The target is a MmcQ/YjbR family DNA-binding protein from the Terrabacteria group.

Target sequence: MNLDDVRQIVRSLPETEEILTWGTDVTFRVRGKIFAIGGDGSDRLSVKATPETQADLIDMDPETFARSAYVGRFGWVTVALDRVEPAQLQALLGEAWRRTAPRRVAAAVAGAEDVRR

Starting minibinder sequence: HKKPEVIIKVKAEKGMLKRLLKAIEIFEKEGILIKEIIVEGKDRKAVVRIDNEKGTFTYIIIRKDGTIEQIEGLTEDEMVIYLAKFFKQELENQ

The predicted pose of the binder on its target:
């Protein structure tokens, strides 16, 4: 996968935005709160998770998942995009979004998913 | 009685971010409350105000021309991200 694949996943998540900073850094946000950080031309993405999820992913696949710099103690995981399975990346970004989004925003999406039209 | 409260003030210089983050971690472990963190840059400074009761952080940019921007209600990991961004920008301007 690559950063464009990340963009497609994030665009499917409600209330999100991508903020380009300093030409090469990009932050993915929901209602202004950051849940993922990438670099233009980088094959790595840092994603907000939990310390438990971070540890499990690193134990399972240390070639793909690593503890993020500076914020790793808070459960952020750095993902090698060229190695990660698409379904894993989708799940990580979806959970990062859900845990970061205001409860009202996250609840509205869950309700919408249950009522397919 | 009240726990001691401190204000941490540093310059945005190479290597200082890691030292600052280590100092924050040590103060938390020792039960020393941090009231503010001030990082001086070239033409601006970053100020982090800590609400120790709520466990939330306010990130403030004060520029030389007097303009002020702030973001309230940050978690600690968000505050660290903003500080790292500030250091990156300041070091690129040196």
């Amino acid at each position: 996968m690559n950063l464009d694949d990340v963009r497609q996943i994030v665009r499917s998540l409600p209330e999100t935005e991508e903020i380009l900073t300093w030409g090469t850094d990009v932050t993915f946000r929901v209602r202004g709160k950051i849940f993922a950080i990438g670099g233009d031309g980088s094959d790595r993405l840092s994603v907000k998770a939990t310390p438990e999820t971070q540890a499990d992913l690193i134990d399972m696949d240390p070639e793909t998942f690593a503890r993020s710099a500076y914020v790793g103690r808070f459960g952020w995981v750095t993902v090698a995009l060229d190695r990660v399975e698409p379904a894993q990346l989708q799940a990580l970004l979806g959970e990062a979004w859900r845990r970061t989004a205001p409860r009202r925003v996250a609840a509205a999406v869950a309700g919408a998913e249950d009522v397919r039209r | 009685h009240k726990k001691p409260e401190v204000i941490i003030k540093v310059k945005a210089e190479k290597g200082m971010l890691k030292r600052l983050l280590k100092a924050i971690e040590i103060f938390e472990k020792e039960g020393i409350l941090i009231k503010e963190i001030i990082v001086e840059g070239k033409d601006r400074k970053a100020v982090v105000r800590i609400d120790n009761e709520k466990g939330t952080f306010t990130y403030i940019i004060i520029r030389k021309d007097g303009t002020i921007e702030q973001i309230e209600g940050l978690t600690e990991d968000e505050m660290v991200i903003y500080l790292a961004k500030f250091f990156k920008q300041e070091l690129e301007n040196q």

All structures and binding effects here are computed rather than measured, and come from predicting each complex and scoring its interface.

## Step 1: E76Y/D77N

On the binder's second helix, E76 forms a salt bridge with target R73, while D77 pairs with target K48 and hydrogen-bonds to target W76. Both rest against target F74. What happens when tyrosine and asparagine replace these acids?

Prediction: A large loss, with no reliable placement of the binder. Removing the negative charges opposite R73 and K48 is the likely cause, though this step cannot separate the mutations. The starting design stays.

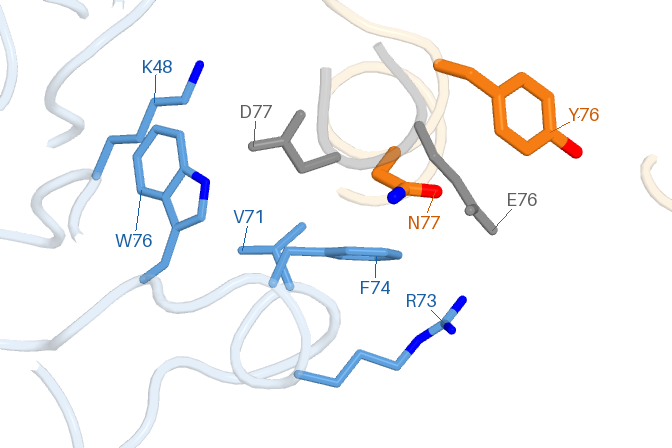
E76Y/D77N with old side chains in gray, new ones in orange, and target residues including K48, R73, F74 and W76 in blue. The close-ups each come from a single predicted structure, whose polar contacts are dashed; the text counts only contacts that most of the models share.

## Step 2: E76H/E78F

Binder E76 meets target R73 and F74, and nearby binder E78 makes a salt bridge with target K33. How do aromatic rings fare in place of these glutamates?

Prediction: The pair is predicted to be strongly deleterious and is dropped. No dependable binding mode emerges, plausibly because neither ring offers a negative charge to the target's basic side chains.

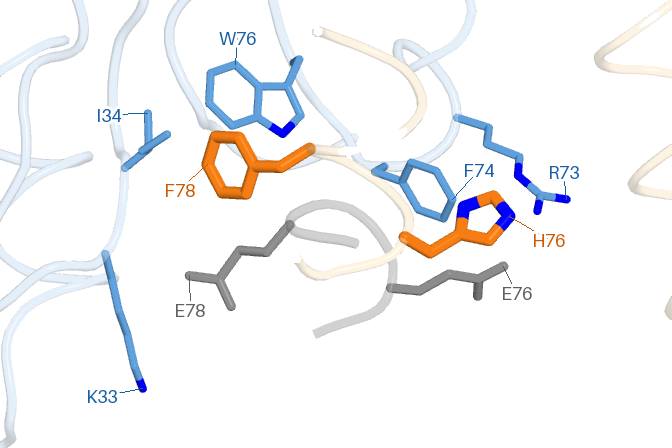
E76H/E78F beside target K33, I34, R73 and F74.

## Step 3: D77E/Y82I

Binder D77 contacts target K48, F74 and W76. Farther along the helix, Y82 hydrogen-bonds to target R29 and lies against target I34. What follows from lengthening the acid and exchanging the tyrosine for isoleucine?

Prediction: The predicted effect is strongly negative, and the complex is too uncertain to interpret. The longer acid may fit poorly, the aromatic ring may be missed, or both. Neither mutation is kept.

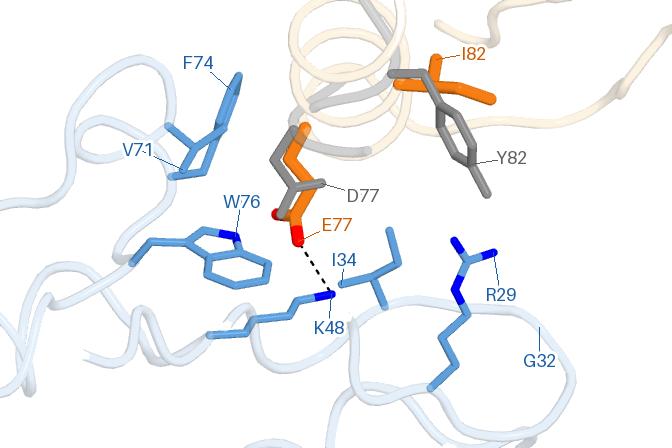
D77E/Y82I with target R29, I34, K48, F74 and W76.

## Step 4: K85R/Q89A

Late in the second helix, binder K85 touches target T21 and W22, close to the like charge of target R29. Binder Q89 also leans on W22. Do arginine and alanine make a difference here?

Prediction: Together they are predicted to be neutral, so the starting design remains. R85 touches target W22 and forms a salt bridge with target D25, while A89 has no lasting contact. A gain at one position may offset a loss at the other.

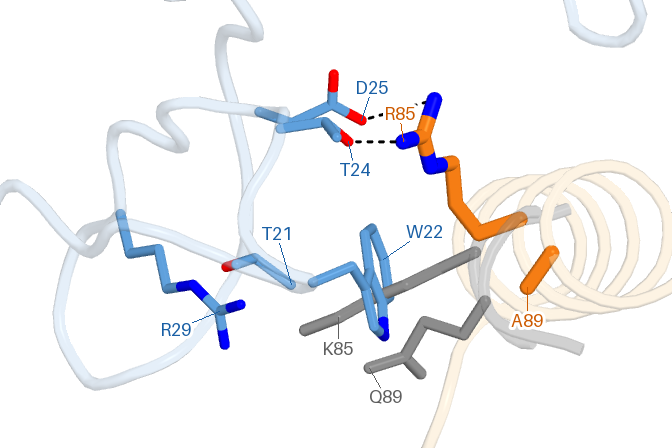
K85R/Q89A near target T21, W22, D25 and R29.

## Step 5: E72D/D77L

Binder E72, in the loop before the second helix, only grazes target K33, whereas D77 engages target K48, F74 and W76. What if the loop acid is shortened and the helix acid becomes leucine?

Prediction: This is predicted to diminish binding sharply, leaving no trustworthy arrangement of the complex. Leucine can make neither the salt bridge nor the side-chain hydrogen bond of aspartate, a plausible reason, although E72D may contribute. Both are discarded.

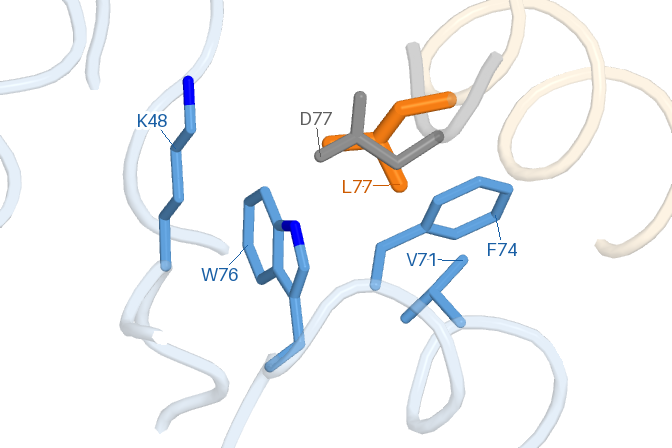
D77L among target K48, V71, F74 and W76.

## Step 6: D77N

Asparagine closely matches the shape of binder D77 and can still form hydrogen bonds, but it is uncharged. How does this mutation alone fare against target K48, F74 and W76?

Prediction: The variant is far inferior by the score and is set aside. The binder has no well-defined position, suggesting that the charge facing K48 matters greatly. D77N could by itself account for the result of step 1.

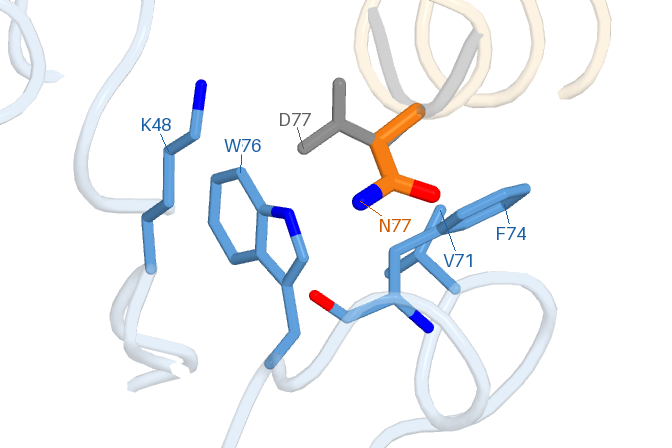
D77N laid onto the earlier design's pose, with target K48, V71, F74 and W76.

## Step 7: I50V

I50 sits in the binder's third strand and has no persistent contact with the target. Does trimming it by one carbon, to valine, matter?

Prediction: The mutation is predicted to be beneficial, and the variant becomes the best design so far. V50 likewise makes no regular target contact, and binder K85 stops touching target T21. The contacts do not explain the gain; a small adjustment within the binder's fold is one possibility.

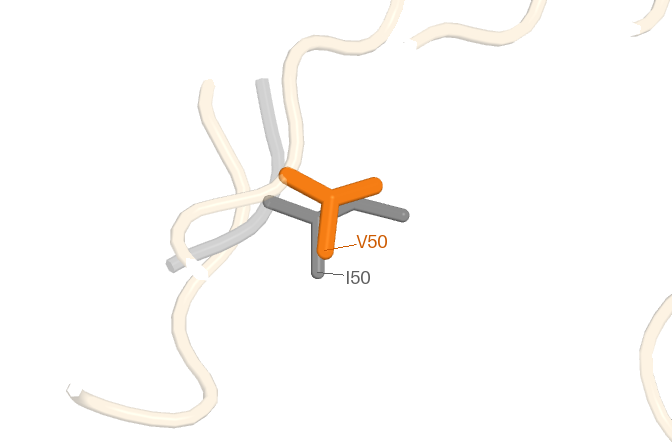
I50V, with no target residue close enough to be drawn.

## Step 8: E72P

In the design carrying V50, binder loop residue E72 has no consistent partner on the target. What does proline do in its place?

Prediction: It is predicted to boost binding, and E72P joins I50V in the best design so far. P72 only brushes target K33, while binder D77 now packs against target W76. Proline restricts the backbone and may steady the loop leading into the second helix.

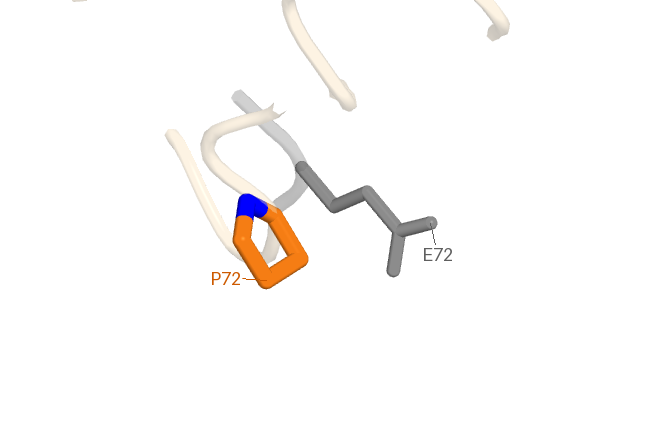
E72P, with no target residue near enough to appear.

## Step 9: P72A/I81L

Binder P72 skims target K33, and I81, in the second helix, sits in a hydrophobic patch of target W22, I37, V71 and W76. How do alanine and leucine compare?

Prediction: There is essentially no predicted change, and P72 and I81 stay. A72 still skims K33, and L81 touches the same patch except for W22. Unless the effects cancel, the loop does not strictly need proline and the patch accepts another aliphatic shape.

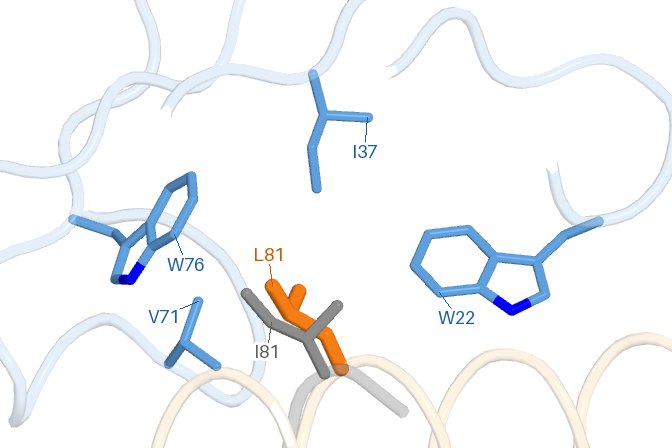
I81L facing target W22, I37, V71 and W76.

## Step 10: L74I/Q89N

Binder loop residue L74 makes glancing contact with target K33, and Q89 rests on target W22. What comes of moving the leucine's branch point and shortening the amide side chain?

Prediction: A loss, so neither is adopted. Both new residues keep those contacts. Elsewhere, binder E78, Y82 and K88 gain polar interactions, but packing is lost between binder D77 and target W76 and between binder A84 and target Y70. That packing may be worth more than the added bonds.

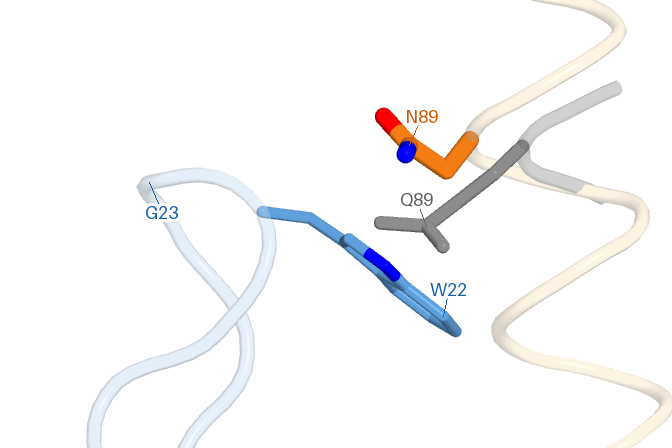
Q89N next to target W22 and G23.

## Step 11: A84M

The small A84, on the binder's second helix, lies against target Y70. How does a long, flexible methionine suit this spot?

Prediction: The predicted effect is negative, and alanine stays. M84 still touches Y70, but binder I81 loses target V71 and binder E25 loses its salt bridge to target R73. Binder K85 gains target T21 and cedes target D25 to binder K88. The added bulk may shift the binder on its site.

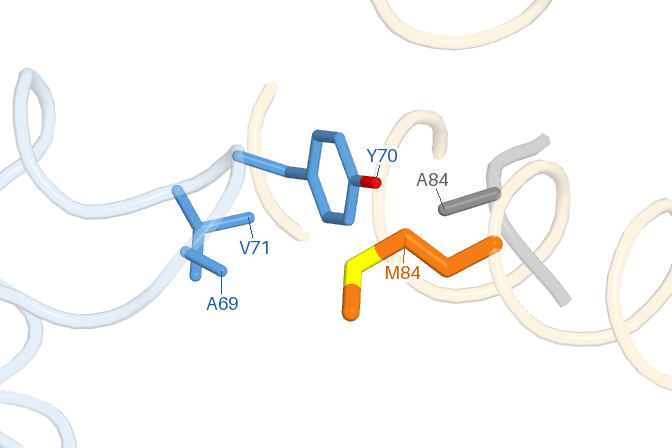
A84M alongside target A69, Y70 and V71.

## Step 12: E76L

Binder E76 combines a salt bridge to target R73 with packing against target F74. What is the effect of a purely hydrophobic leucine?

Prediction: E76L is inferior by the score and is not retained. Leucine preserves the F74 contact but cannot pair with R73, so the negative charge appears to contribute something that packing does not replace.

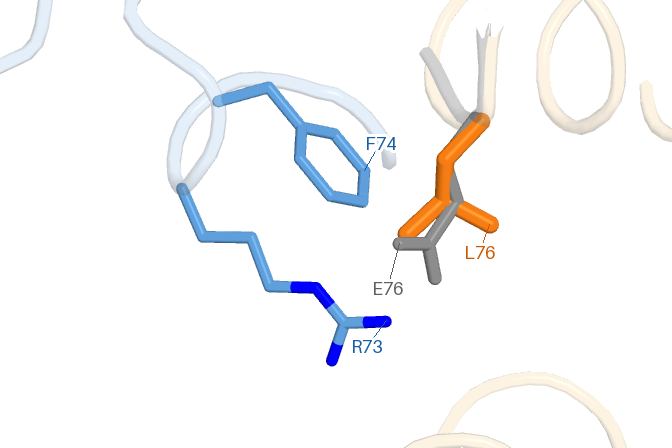
E76L with target R73 and F74.

## Step 13: L74D/K85V

Binder L74 lightly touches target K33. In the best design so far, K85 lies along target W22 and forms a salt bridge with target D25. What if the loop gains an acid and the lysine becomes valine?

Prediction: A large predicted loss rules out the pair, and the binder cannot be placed reliably. Valine cannot pair with D25 and is less suited to a helix, while aspartate may disturb the loop. Either could be responsible.

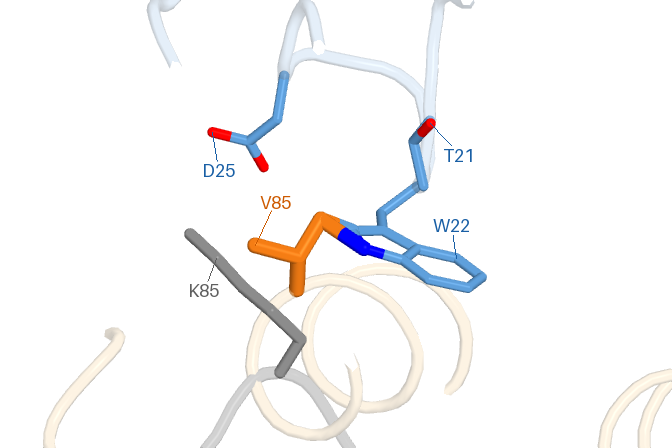
K85V near target T21, W22 and D25.

## Step 14: Q89E

Binder Q89 rests against target W22. Glutamate has nearly the same shape, so how does its negative charge affect the design?

Prediction: It is predicted to be deleterious, and glutamine remains. E89 still touches W22, and binder Y82 gains a hydrogen bond to target R29, but binder E25 loses its salt bridge with target R73. The local contacts offer no clear explanation.

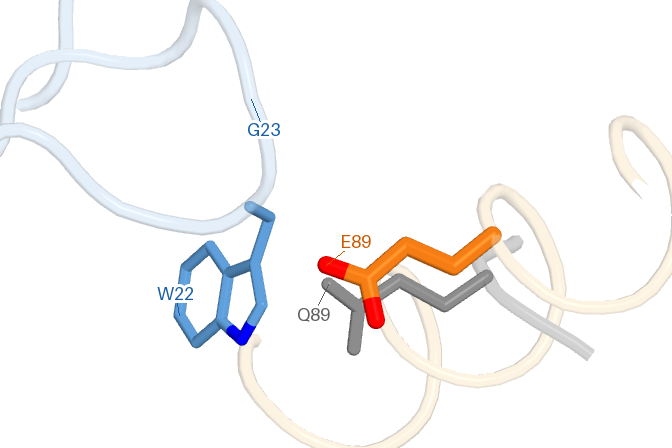
Q89E beside target W22 and G23.

## Step 15: E78W/I81V

Binder E78 pairs with target K33, while I81 contacts target W22, I37, V71 and W76. How does the interface respond to a bulky tryptophan at the first position and a smaller valine at the second?

Prediction: The combination is predicted to diminish binding greatly, gives no convincing docked arrangement, and is dropped. Tryptophan removes the charge opposite K33, and valine may underfill the hydrophobic patch, but their shares are unknown.

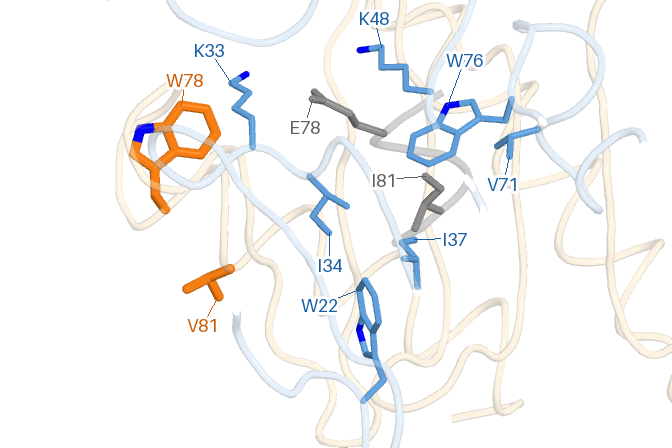
E78W/I81V laid onto the earlier design's pose, with target W22, K33, I34, I37, V71 and W76.

## Step 16: Y82E

Binder Y82 now packs against target W22 and I34, with the positively charged target R29 nearby. What happens when an acid replaces the ring?

Prediction: The predicted effect is strongly negative, so tyrosine stays. E82 does form a salt bridge with R29, and binder K88 pairs with target D25. However, the ring's packing disappears, binder V80 loses target F74, binder E25 loses target R73, and binder K85 comes near the like charge of R29. An ion pair seems a poor substitute for the aromatic surface.

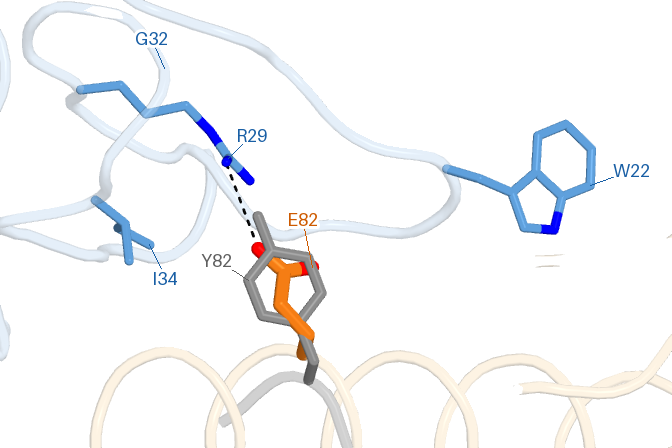
Y82E among target W22, R29, G32 and I34.

## Step 17: L17V/L74W

L17, on the binder's first helix, contacts target Y70, and loop residue L74 just reaches target K33. What results from shrinking the first and enlarging the second?

Prediction: The variant is far inferior by the score and is not carried forward. V17 still meets Y70 and W74 packs against K33, but binder E25 and D77 lose their packing on target R73 and W76, respectively. Either size change could have altered how the helices sit.

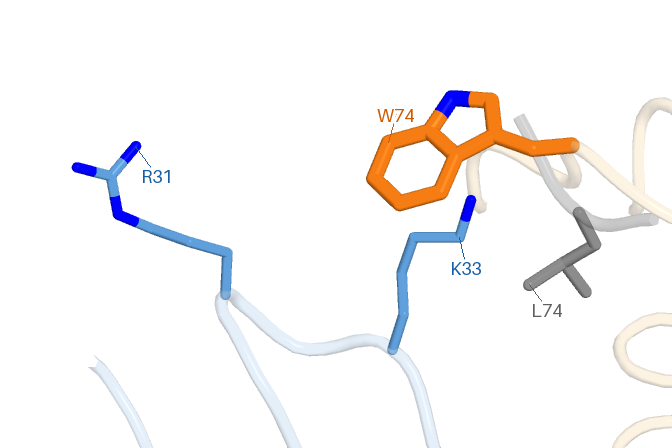
L74W near target R31 and K33.

## Step 18: D77E

Binder D77 pairs with target K48, packs against target F74 and W76, and hydrogen-bonds to W76. With nothing else changed, does an acid one carbon longer alter the result?

Prediction: A predicted loss leaves aspartate in place. E77 retains the salt bridge and hydrogen bond, but packs against K48 and F74 and no longer W76. Binder E28 also loses its salt bridge to target R73. Length seems to matter as well as charge. The loss is milder than in step 3, hinting that Y82I contributed there, though the parent designs differ.

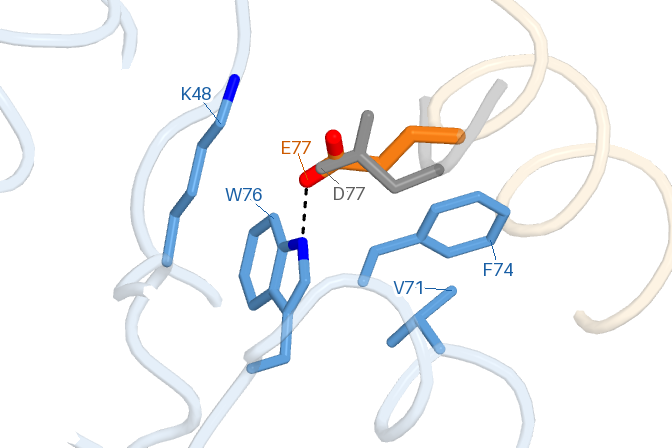
D77E with target K48, V71, F74 and W76.

## Step 19: I81M/Y82F

Binder I81 touches target W22, I37, V71 and W76, and Y82 touches target W22 and I34. What if the first becomes an unbranched methionine and the second loses its hydroxyl?

Prediction: The pair is predicted to be beneficial and is kept. M81 reaches the whole patch, and F82 retains W22 but not I34. Binder E78 now packs against target I34 and hydrogen-bonds to its backbone, while binder Q89 stops packing on W22. The helix may settle more snugly, but neither mutation can be credited alone.

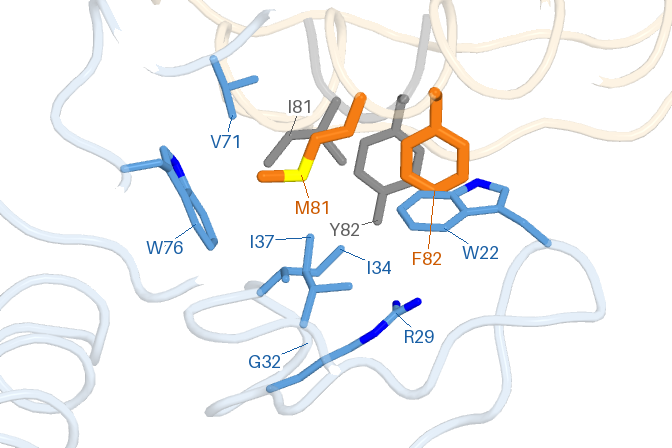
I81M/Y82F with target W22, I34, I37, V71 and W76.

## What the predictions favor

The best design overall carries I50V/E72P/I81M/Y82F. It is far superior to the start by the score, and its interface is predicted with confidence.

Final sequence: HKKPEVIIKVKAEKGMLKRLLKAIEIFEKEGILIKEIIVEGKDRKAVVRVDNEKGTFTYIIIRKDGTIEQIPGLTEDEMVMFLAKFFKQELENQ

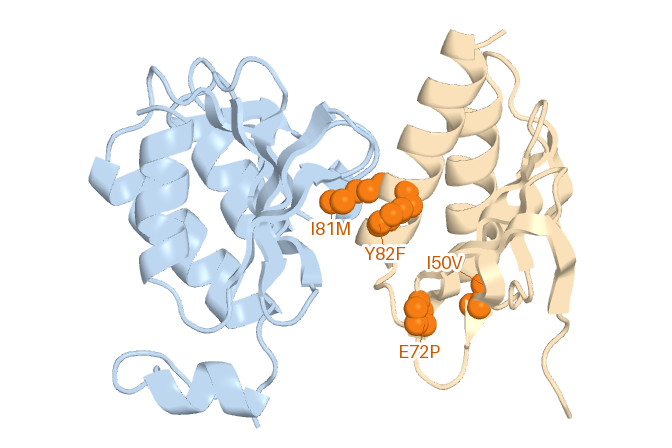
The whole final complex, with the target in pale blue, the binder in pale orange, and side chains that differ from the start as orange spheres.

The predictions favor a binder whose second helix presents acids to the target's basic residues: E76 to R73, D77 to K48 and E78 to K33. Binder position 77 appears especially demanding, preferring a short, charged aspartate that also hydrogen-bonds to target W76. A lone mutation supports the acid at 76 too, whereas 78 is changed only in combinations.

Beside these acids, the favored surface is hydrophobic. Binder V80 meets target Y70, V71 and F74, and a sizeable nonpolar residue at 81, such as methionine, covers target W22, I37, V71 and W76. An aromatic ring suits binder position 82, and a small alanine suits 84. A long basic residue at 85 can span target W22 and D25, and glutamine is preferred to glutamate at 89. From the binder's first helix, L17 and L21 cover target Y70, while E25 and E28 meet target R73. Away from the main contacts, valine at 50 and proline at 72 are favored for less certain reasons.

The predictions argue against neutralizing the acids at binder positions 76 to 78, lengthening D77, putting an acid at 82 or enlarging A84. Every variant that alters binder L74 is also a predicted loss, though always alongside another mutation. New salt bridges and hydrogen bonds are not expected to help if they come at the cost of the surrounding fit.